Client: Which surface does this binder cover? The target is the toxin component of a bacterial toxin-antitoxin system, and the binder is a helical minibinder of 93 residues.

Target: MEFEFDSNKSAINKTKHGIDFIEAQKLWTDVNRIEISARTEDEARFLVIAKIADKHWSGVITYRNDKIRIISVRRSRNEEVKIYES

Starting binder: QIYIYLGDDIDFDEFLDEFKDILLNELGLSEEQYNEAMQRLVEVMQKTKDKYENEDYSDKDSKEFVKDIMKAYGLNSIKELAEYIVEEVKKAQ

Modelled complex:
Amino acid sequence: MEFEFDSNKSAINKTKHGIDFIEAQKLWTDVNRIEISARTEDEARFLVIAKIADKHWSGVITYRNDKIRIISVRRSRNEEVKIYES
Amino acid sequence: QIYIYLGDDIDFDEFLDEFKDILLNELGLSEEQYNEAMQRLVEVMQKTKDKYENEDYSDKDSKEFVKDIMKAYGLNSIKELAEYIVEEVKKAQ
């Protein structure tokens, strides 16, 4: 499993949301993670909902050239937590 | 099929892409200069968070966060923010 991302966007994400894109790769270690497709007119996007320890995180990603491109990672919204726990 | 709202995440990513485009293509920064400018943007973001003593910005609408940056620095557009950041990079050299 290969990831790609802009290192500058990773630092911005850390400042805004408290997690960078290296640490965010831990979401893919959660065997219970959920991936949801988002309806878009251009590039297909997905929301990955997973836990790191006791906290739910949501990652917005795309797939490019067999790599996972991370766009943002943040704490899960209540409705996203409900999807994960359902 | 489940459809979910990602508008805020996408909007912020587009803001960063526009910012990068202005830096590289309109203002002509090298890749090294772009990386330095992005470090300055991180500092601007942190200072904005500190200045307003707001609740957790991770829950705040990204458009509102960008508005707070503009307010904190007296800026009126993403191009003005980019120009401000370039001047900060020059001052550090």
């Amino acid at each position: 499993m290969e990831f790609e991302f802009d290192s500058n966007k990773s630092a911005i994400n850390k400042t805004k949301h408290g997690i960078d894109f290296i640490e965010a790769q831990k979401l893919w270690t959660d065997v219970n993670r959920i991936e949801i497709s988002a309806r878009t007119e251009d590039e297909a996007r997905f929301l990955v909902i997973a836990k790191i320890a006791d906290k739910h995180w949501s990652g917005v990603i795309t797939y490019r050239n067999d790599k996972i491109r991370i766009i943002s990672v943040r704490r899960s919204r209540n409705e996203e937590v409900k999807i994960y726990e359902s | 099929q489940i459809y979910i709202y990602l508008g805020d995440d996408i909007d912020f990513d587009e803001f960063l892409d526009e910012f990068k485009d202005i830096l590289l293509n309109e203002l002509g920064l090298s890749e090294e200069q772009y990386n330095e400018a992005m470090q300055r943007l991180v500092e601007v973001m942190q200072k904005t968070k500190d200045k307003y003593e707001n609740e957790d910005y991770s829950d705040k609408d990204s458009k509102e966060f960008v508005k707070d940056i503009m307010k904190a620095y007296g800026l009126n557009s993403i191009k003005e923010l980019a120009e401000y950041i370039v001047e900060e990079v020059k001052k550090a050299q």

Consultant: It covers adjoining patches: a target helix bearing K9, I12, T15 and K16, and strands bearing I36, L47, V60, S72 and R74. The binder's first helix spans both, while its second and third meet the target helix. All structures and outcomes here come from computation, with no experimental measurement. Each trial mutates the binder and is judged against the parent, the best design so far.

Client: What does Y5L, in the first helix, do?

Consultant: It is predicted to stabilize the complex and is carried forward. Tyrosine and leucine both hydrogen-bond to target R77 through the backbone, so that contact doesn't explain the gain. Elsewhere, binder Y3 leaves target R39 and binder S62 loses target K16, while the binder's loop residues Y57 and S58 gain hydrogen bonds to target K16 and H17. A shift in seating may be responsible.

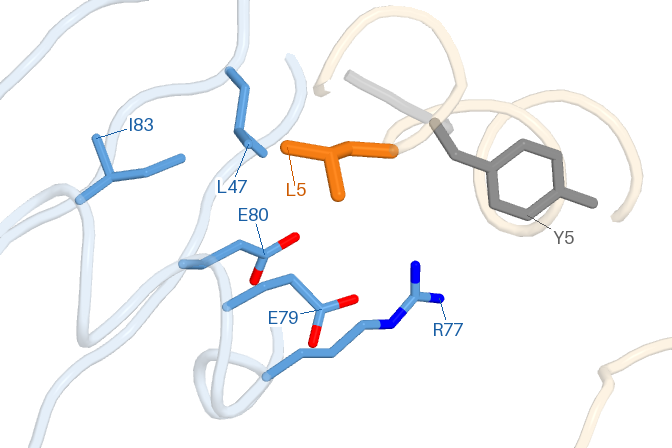
Y5L near target L47, R77 and E80, with the old side chain gray, the new one orange and target residues blue. These views use one predicted model apiece and draw its polar contacts as dashes; some don't hold up in repeat predictions, and the text doesn't count them.

Client: And K20Q, further along that helix?

Consultant: It underperforms badly in silico. The lysine only grazes target D6, whereas glutamine hydrogen-bonds to it. But binder M38 and L41 lose target I12, and binder D9 loses its hydrogen bond to target S72. Those losses, and perhaps the missing positive charge, seem to outweigh the new bond.

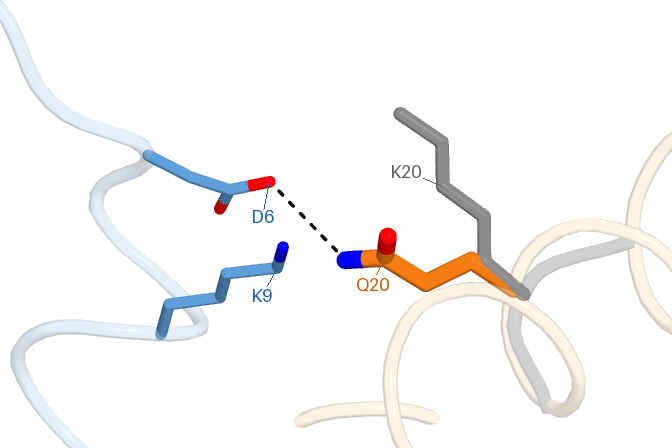
K20Q with target D6 and K9.

Client: How does M45N fare in the second helix?

Consultant: The prediction is a strongly destabilized complex. Methionine lies against target I12, T15 and K16, but asparagine reaches only T15, and the binder loop's hydrogen bonds disappear. A short polar side chain probably cannot cover this largely nonpolar stretch.

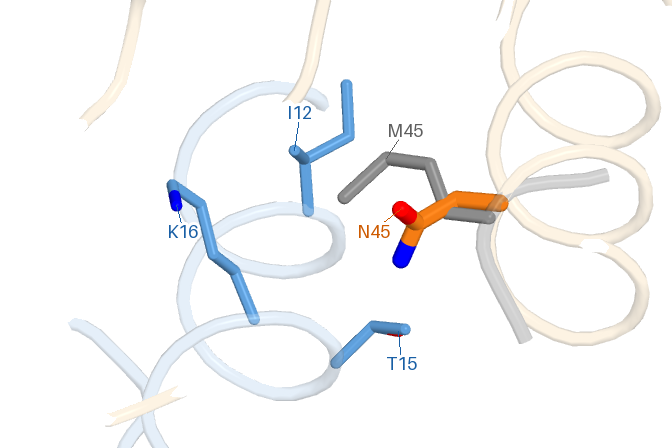
M45N with target I12, T15 and K16.

Client: What about D9A, back in the first helix?

Consultant: This trial falls far below the parent in silico. Aspartate hydrogen-bonds to target S72, forms a salt bridge with R74 and rests against V60. Alanine keeps only V60, and binder L6 slips off target A38 and L47. The carboxylate appears to anchor the helix on the strands.

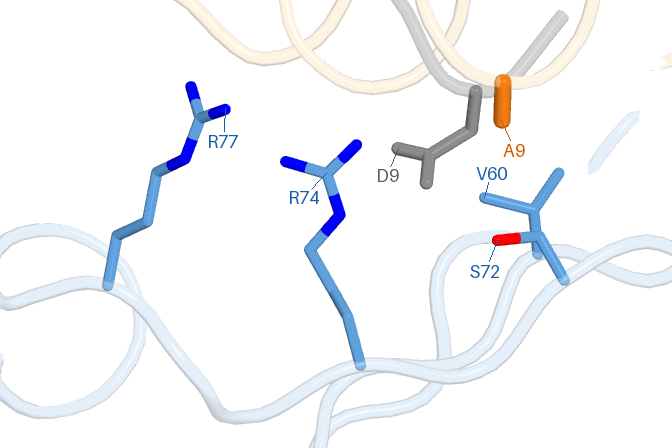
D9A with target V60, S72, R74 and R77.

Client: What happens with L6I, a turn earlier?

Consultant: It outperforms the parent in silico and is kept alongside Y5L. Leucine touches target A38, L47 and V60, and isoleucine retains L47 and V60. Binder I2 now meets target S37 and A38, and the backbone of binder L5 gains a hydrogen bond to target R74. Branching nearer the backbone may let the helix settle better while keeping hydrophobic cover.

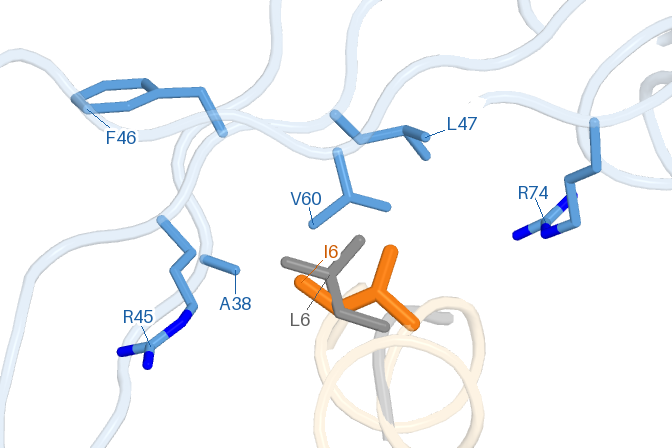
L6I with target A38, L47, V60 and nearby residues.

Client: And I2N, at the start of that helix?

Consultant: Predicted stability is about unchanged, so the parent stays. Isoleucine spreads over target I36, S37, A38 and L47. Asparagine keeps A38 and hydrogen-bonds to the backbone of S37, plausibly making up for the lost nonpolar contact.

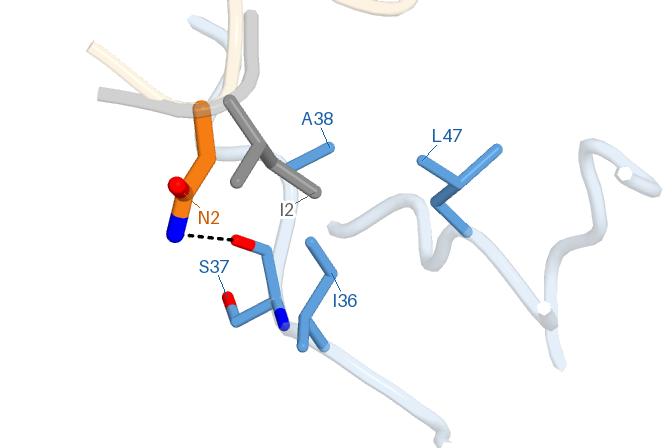
I2N with target I36, S37, A38 and L47.

Client: What does L41R do in the second helix?

Consultant: It is predicted to destabilize the complex severely. Leucine sits against target I12, which arginine merely brushes, and hydrogen bonds to target S72, K16 and H17 vanish elsewhere. A charged group is probably a poor fit in the hydrophobic cluster around I12.

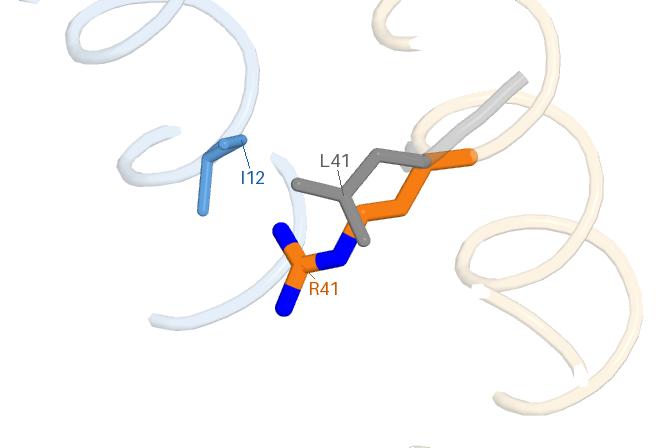
L41R with target I12.

Client: How about S58W, in the loop?

Consultant: In silico, it underperforms. Serine nestles against target H17 and hydrogen-bonds to it. Tryptophan lies against target R75 instead, and neighbouring binder Y57 loses its backbone bond to target K16. The large ring may be unable to occupy the serine's place.

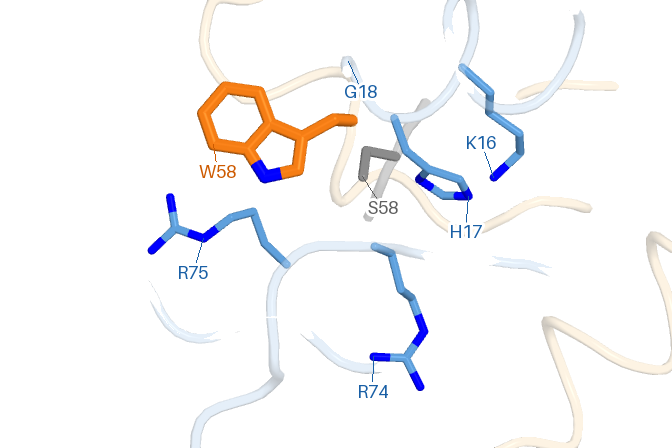
S58W with target K16, H17, R74 and R75.

Client: What comes of F12Y, in the first helix?

Consultant: The mutation is predicted to destabilize the complex. Both rings contact target I12 and K16, so the contacts offer no explanation. The added hydroxyl may be costly to bury there.

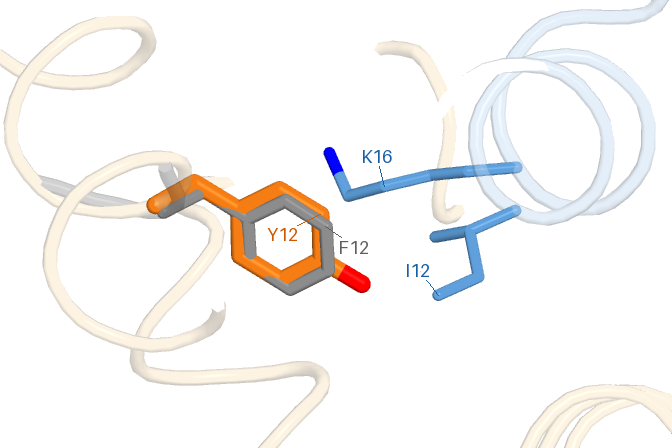
F12Y with target I12 and K16.

Client: What about I6Q?

Consultant: It underperforms by a wide margin in silico. Isoleucine covers target L47 and V60, while glutamine leaves both and meets R77. Binder D9 also loses its hold on target S72. A polar amide seems ill suited to the hydrophobic patch, and the disruption spreads to the next helical turn.

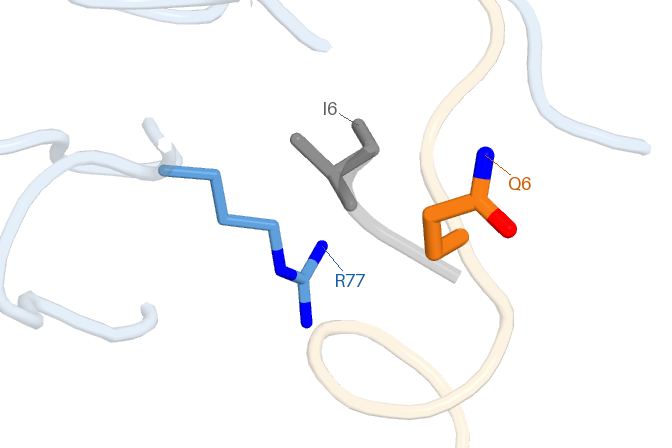
I6Q with target R77, the old binder superimposed on the new pose.

Client: And K20H?

Consultant: A large loss of stability is predicted. Lysine's light touch on target D6 gives way to no consistent target contact, and binder M38 again loses target I12. So faint an original contact hardly explains the result, though histidine and glutamine both give up a full positive charge near the acidic D6.

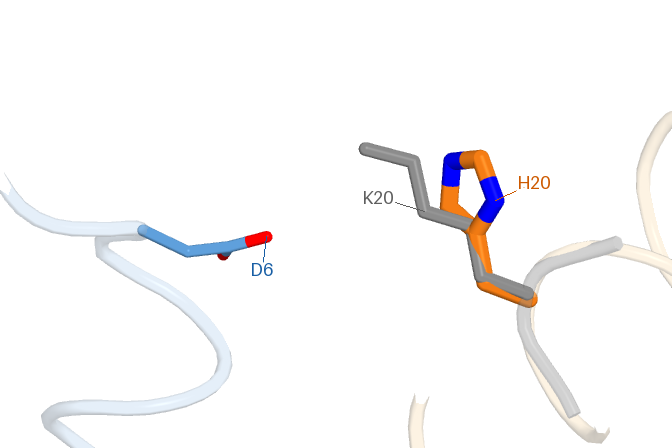
K20H with target D6.

Client: How does F65H do in the third helix?

Consultant: It trails the parent heavily in silico. Either ring lies against target K16, but with histidine, binder M38 and L41 lose target I12 and binder M45 loses target T15. Phenylalanine may support the second helix's position in a way that a smaller, polar ring cannot.

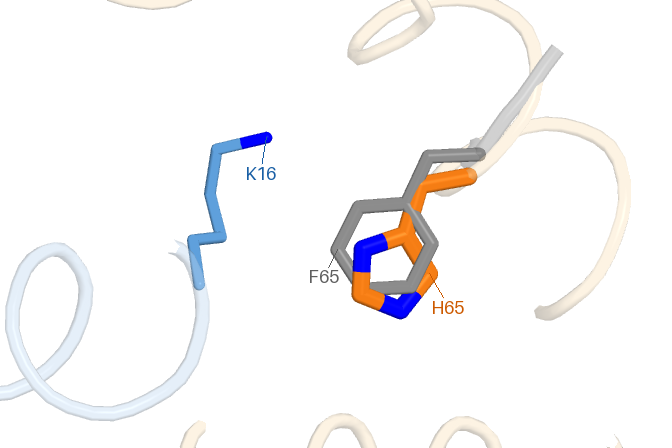
F65H with target K16.

Client: What is the effect of K49S, in the second helix?

Consultant: It is predicted to destabilize the complex greatly. Lysine hydrogen-bonds to the backbone of target T15, whereas serine finds no lasting partner, presumably being too short. Binder M38 and L41 come off target I12 too, suggesting that the lysine helps tether this helix.

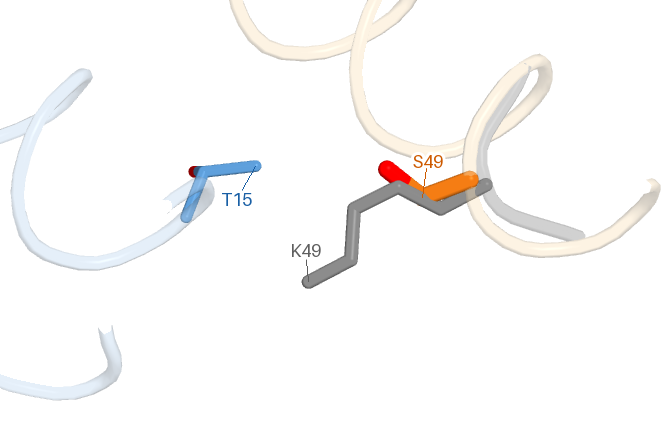
K49S with target T15.

Client: And F12D?

Consultant: The modelled complex is much less stable. Aspartate trades the ring's contacts with target I12 and K16 for a salt bridge to K16, and binder D8 gains one to target R77. These ion pairs apparently cannot replace the nonpolar cover.

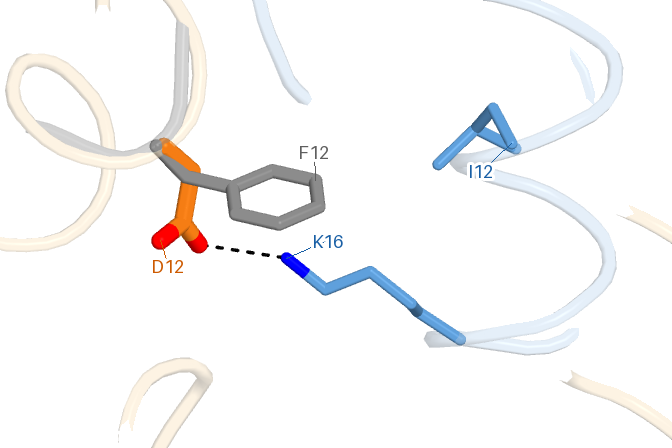
F12D with target I12 and K16.

Client: How does D9H compare?

Consultant: It greatly underperforms the parent in silico. Like aspartate, histidine touches target V60, S72 and R74 and hydrogen-bonds to S72, but a hydrogen bond replaces the salt bridge to R74. Binder L5 also loses its backbone bonds to target R74 and R77. Taken with D9A, this suggests that the negative charge itself matters.

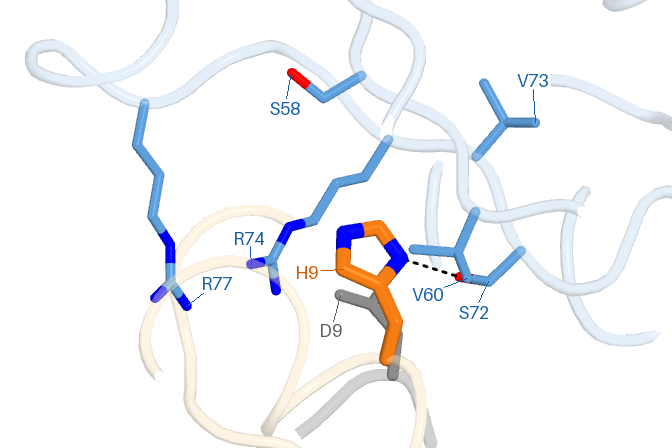
D9H with target V60, S72, R74 and R77.

Client: What does F65R give?

Consultant: Strong destabilization is predicted. Where phenylalanine rests against target K16, arginine brings a positive charge close to that lysine. Repulsion probably contributes, but binder M38 and L41 lose target I12 just as with histidine, so removing the hydrophobic ring may be the shared problem.

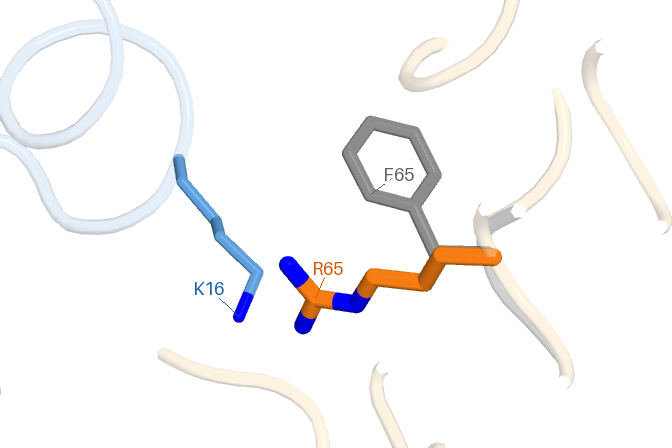
F65R with target K16.

Client: What about F12L?

Consultant: Leucine underperforms in silico. It only skims target I12 and K16, where phenylalanine makes full contact. Binder S58 gains backbone hydrogen bonding to target K16, but binder I2 leaves target I36, S37 and A38. Given the tyrosine and aspartate results, the site seems to want both bulk and a wholly nonpolar side chain.

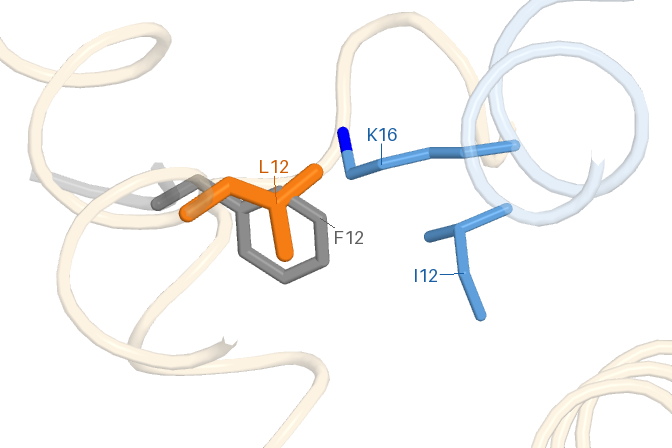
F12L with target I12 and K16.

Client: And M45N, now on the parent carrying L6I?

Consultant: Again it is predicted to destabilize the complex sharply. Methionine covers target I12 and T15, while asparagine scarcely reaches T15, and binder L41 loses I12 as well. A salt bridge from binder K20 to target D6 appears without rescuing the design. The need for a long nonpolar side chain seems to hold in both backgrounds.

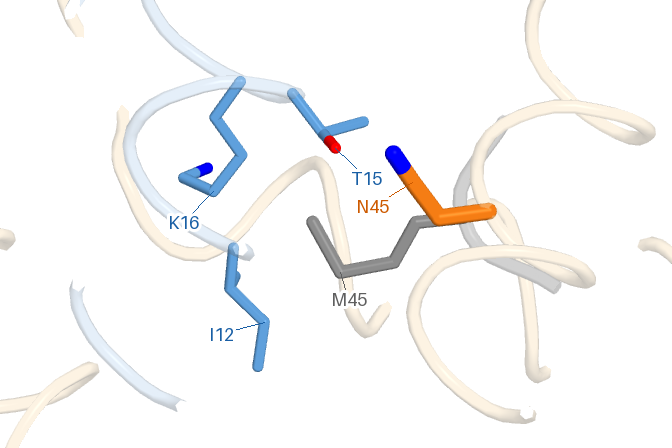
M45N with target I12, T15 and K16.

Client: What happens with I6P?

Consultant: It lags far behind the parent in silico. Proline abandons isoleucine's partners, target L47 and V60, for R77. Binder Y3 shifts onto target I36, and binder L5 onto target A38 and V60, losing its backbone bonds to R74 and R77. Proline may distort the helix, and like glutamine it fails to take over isoleucine's role.

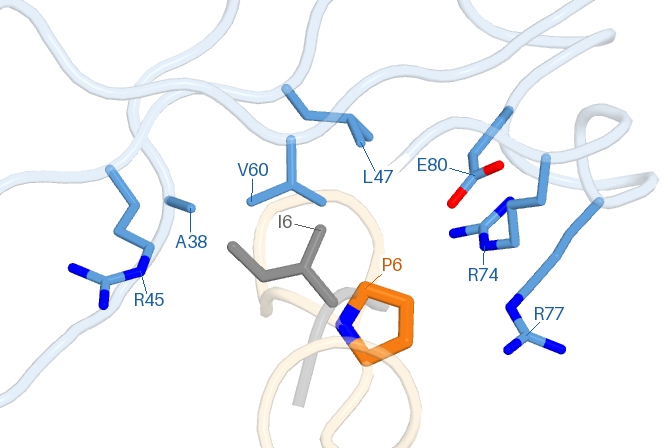
I6P with target A38, L47, V60, R74 and R77.

Client: Which design comes out best overall?

Consultant: The one carrying Y5L and L6I. It outperforms the starting binder in silico and its interface is predicted with confidence, though whether it really binds is unknown.

Its sequence: QIYILIGDDIDFDEFLDEFKDILLNELGLSEEQYNEAMQRLVEVMQKTKDKYENEDYSDKDSKEFVKDIMKAYGLNSIKELAEYIVEEVKKAQ

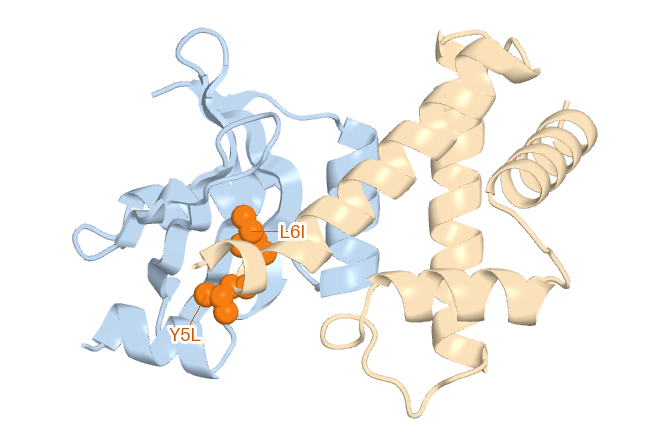
The final complex, with the target pale blue, the binder pale orange and side chains that differ from the start as orange spheres.

Client: What does this target want from a binder?

Consultant: On the strands, the predictions favor isoleucine at binder position 6, over target L47 and V60, and aspartate at 9, facing target S72 and R74. Leucine is preferred to tyrosine at 5, and position 2 accepts isoleucine or asparagine.

On the target helix, they favor hydrophobic cover of I12, T15 and K16 by binder F12, L41, M45 and F65. Around that core, they favor a long hydrogen-bond donor such as binder K49 for the backbone of target T15, a small polar residue such as binder S58 beside target H17, and lysine at binder position 20, for less clear reasons.

They argue against polar or charged substitutes in the hydrophobic contacts at binder positions 6, 12, 41, 45 and 65, proline at 6, a bulky ring at 58 and losing the charge at 9. A new hydrogen bond or salt bridge is not predicted to help when it comes at the cost of covering target I12.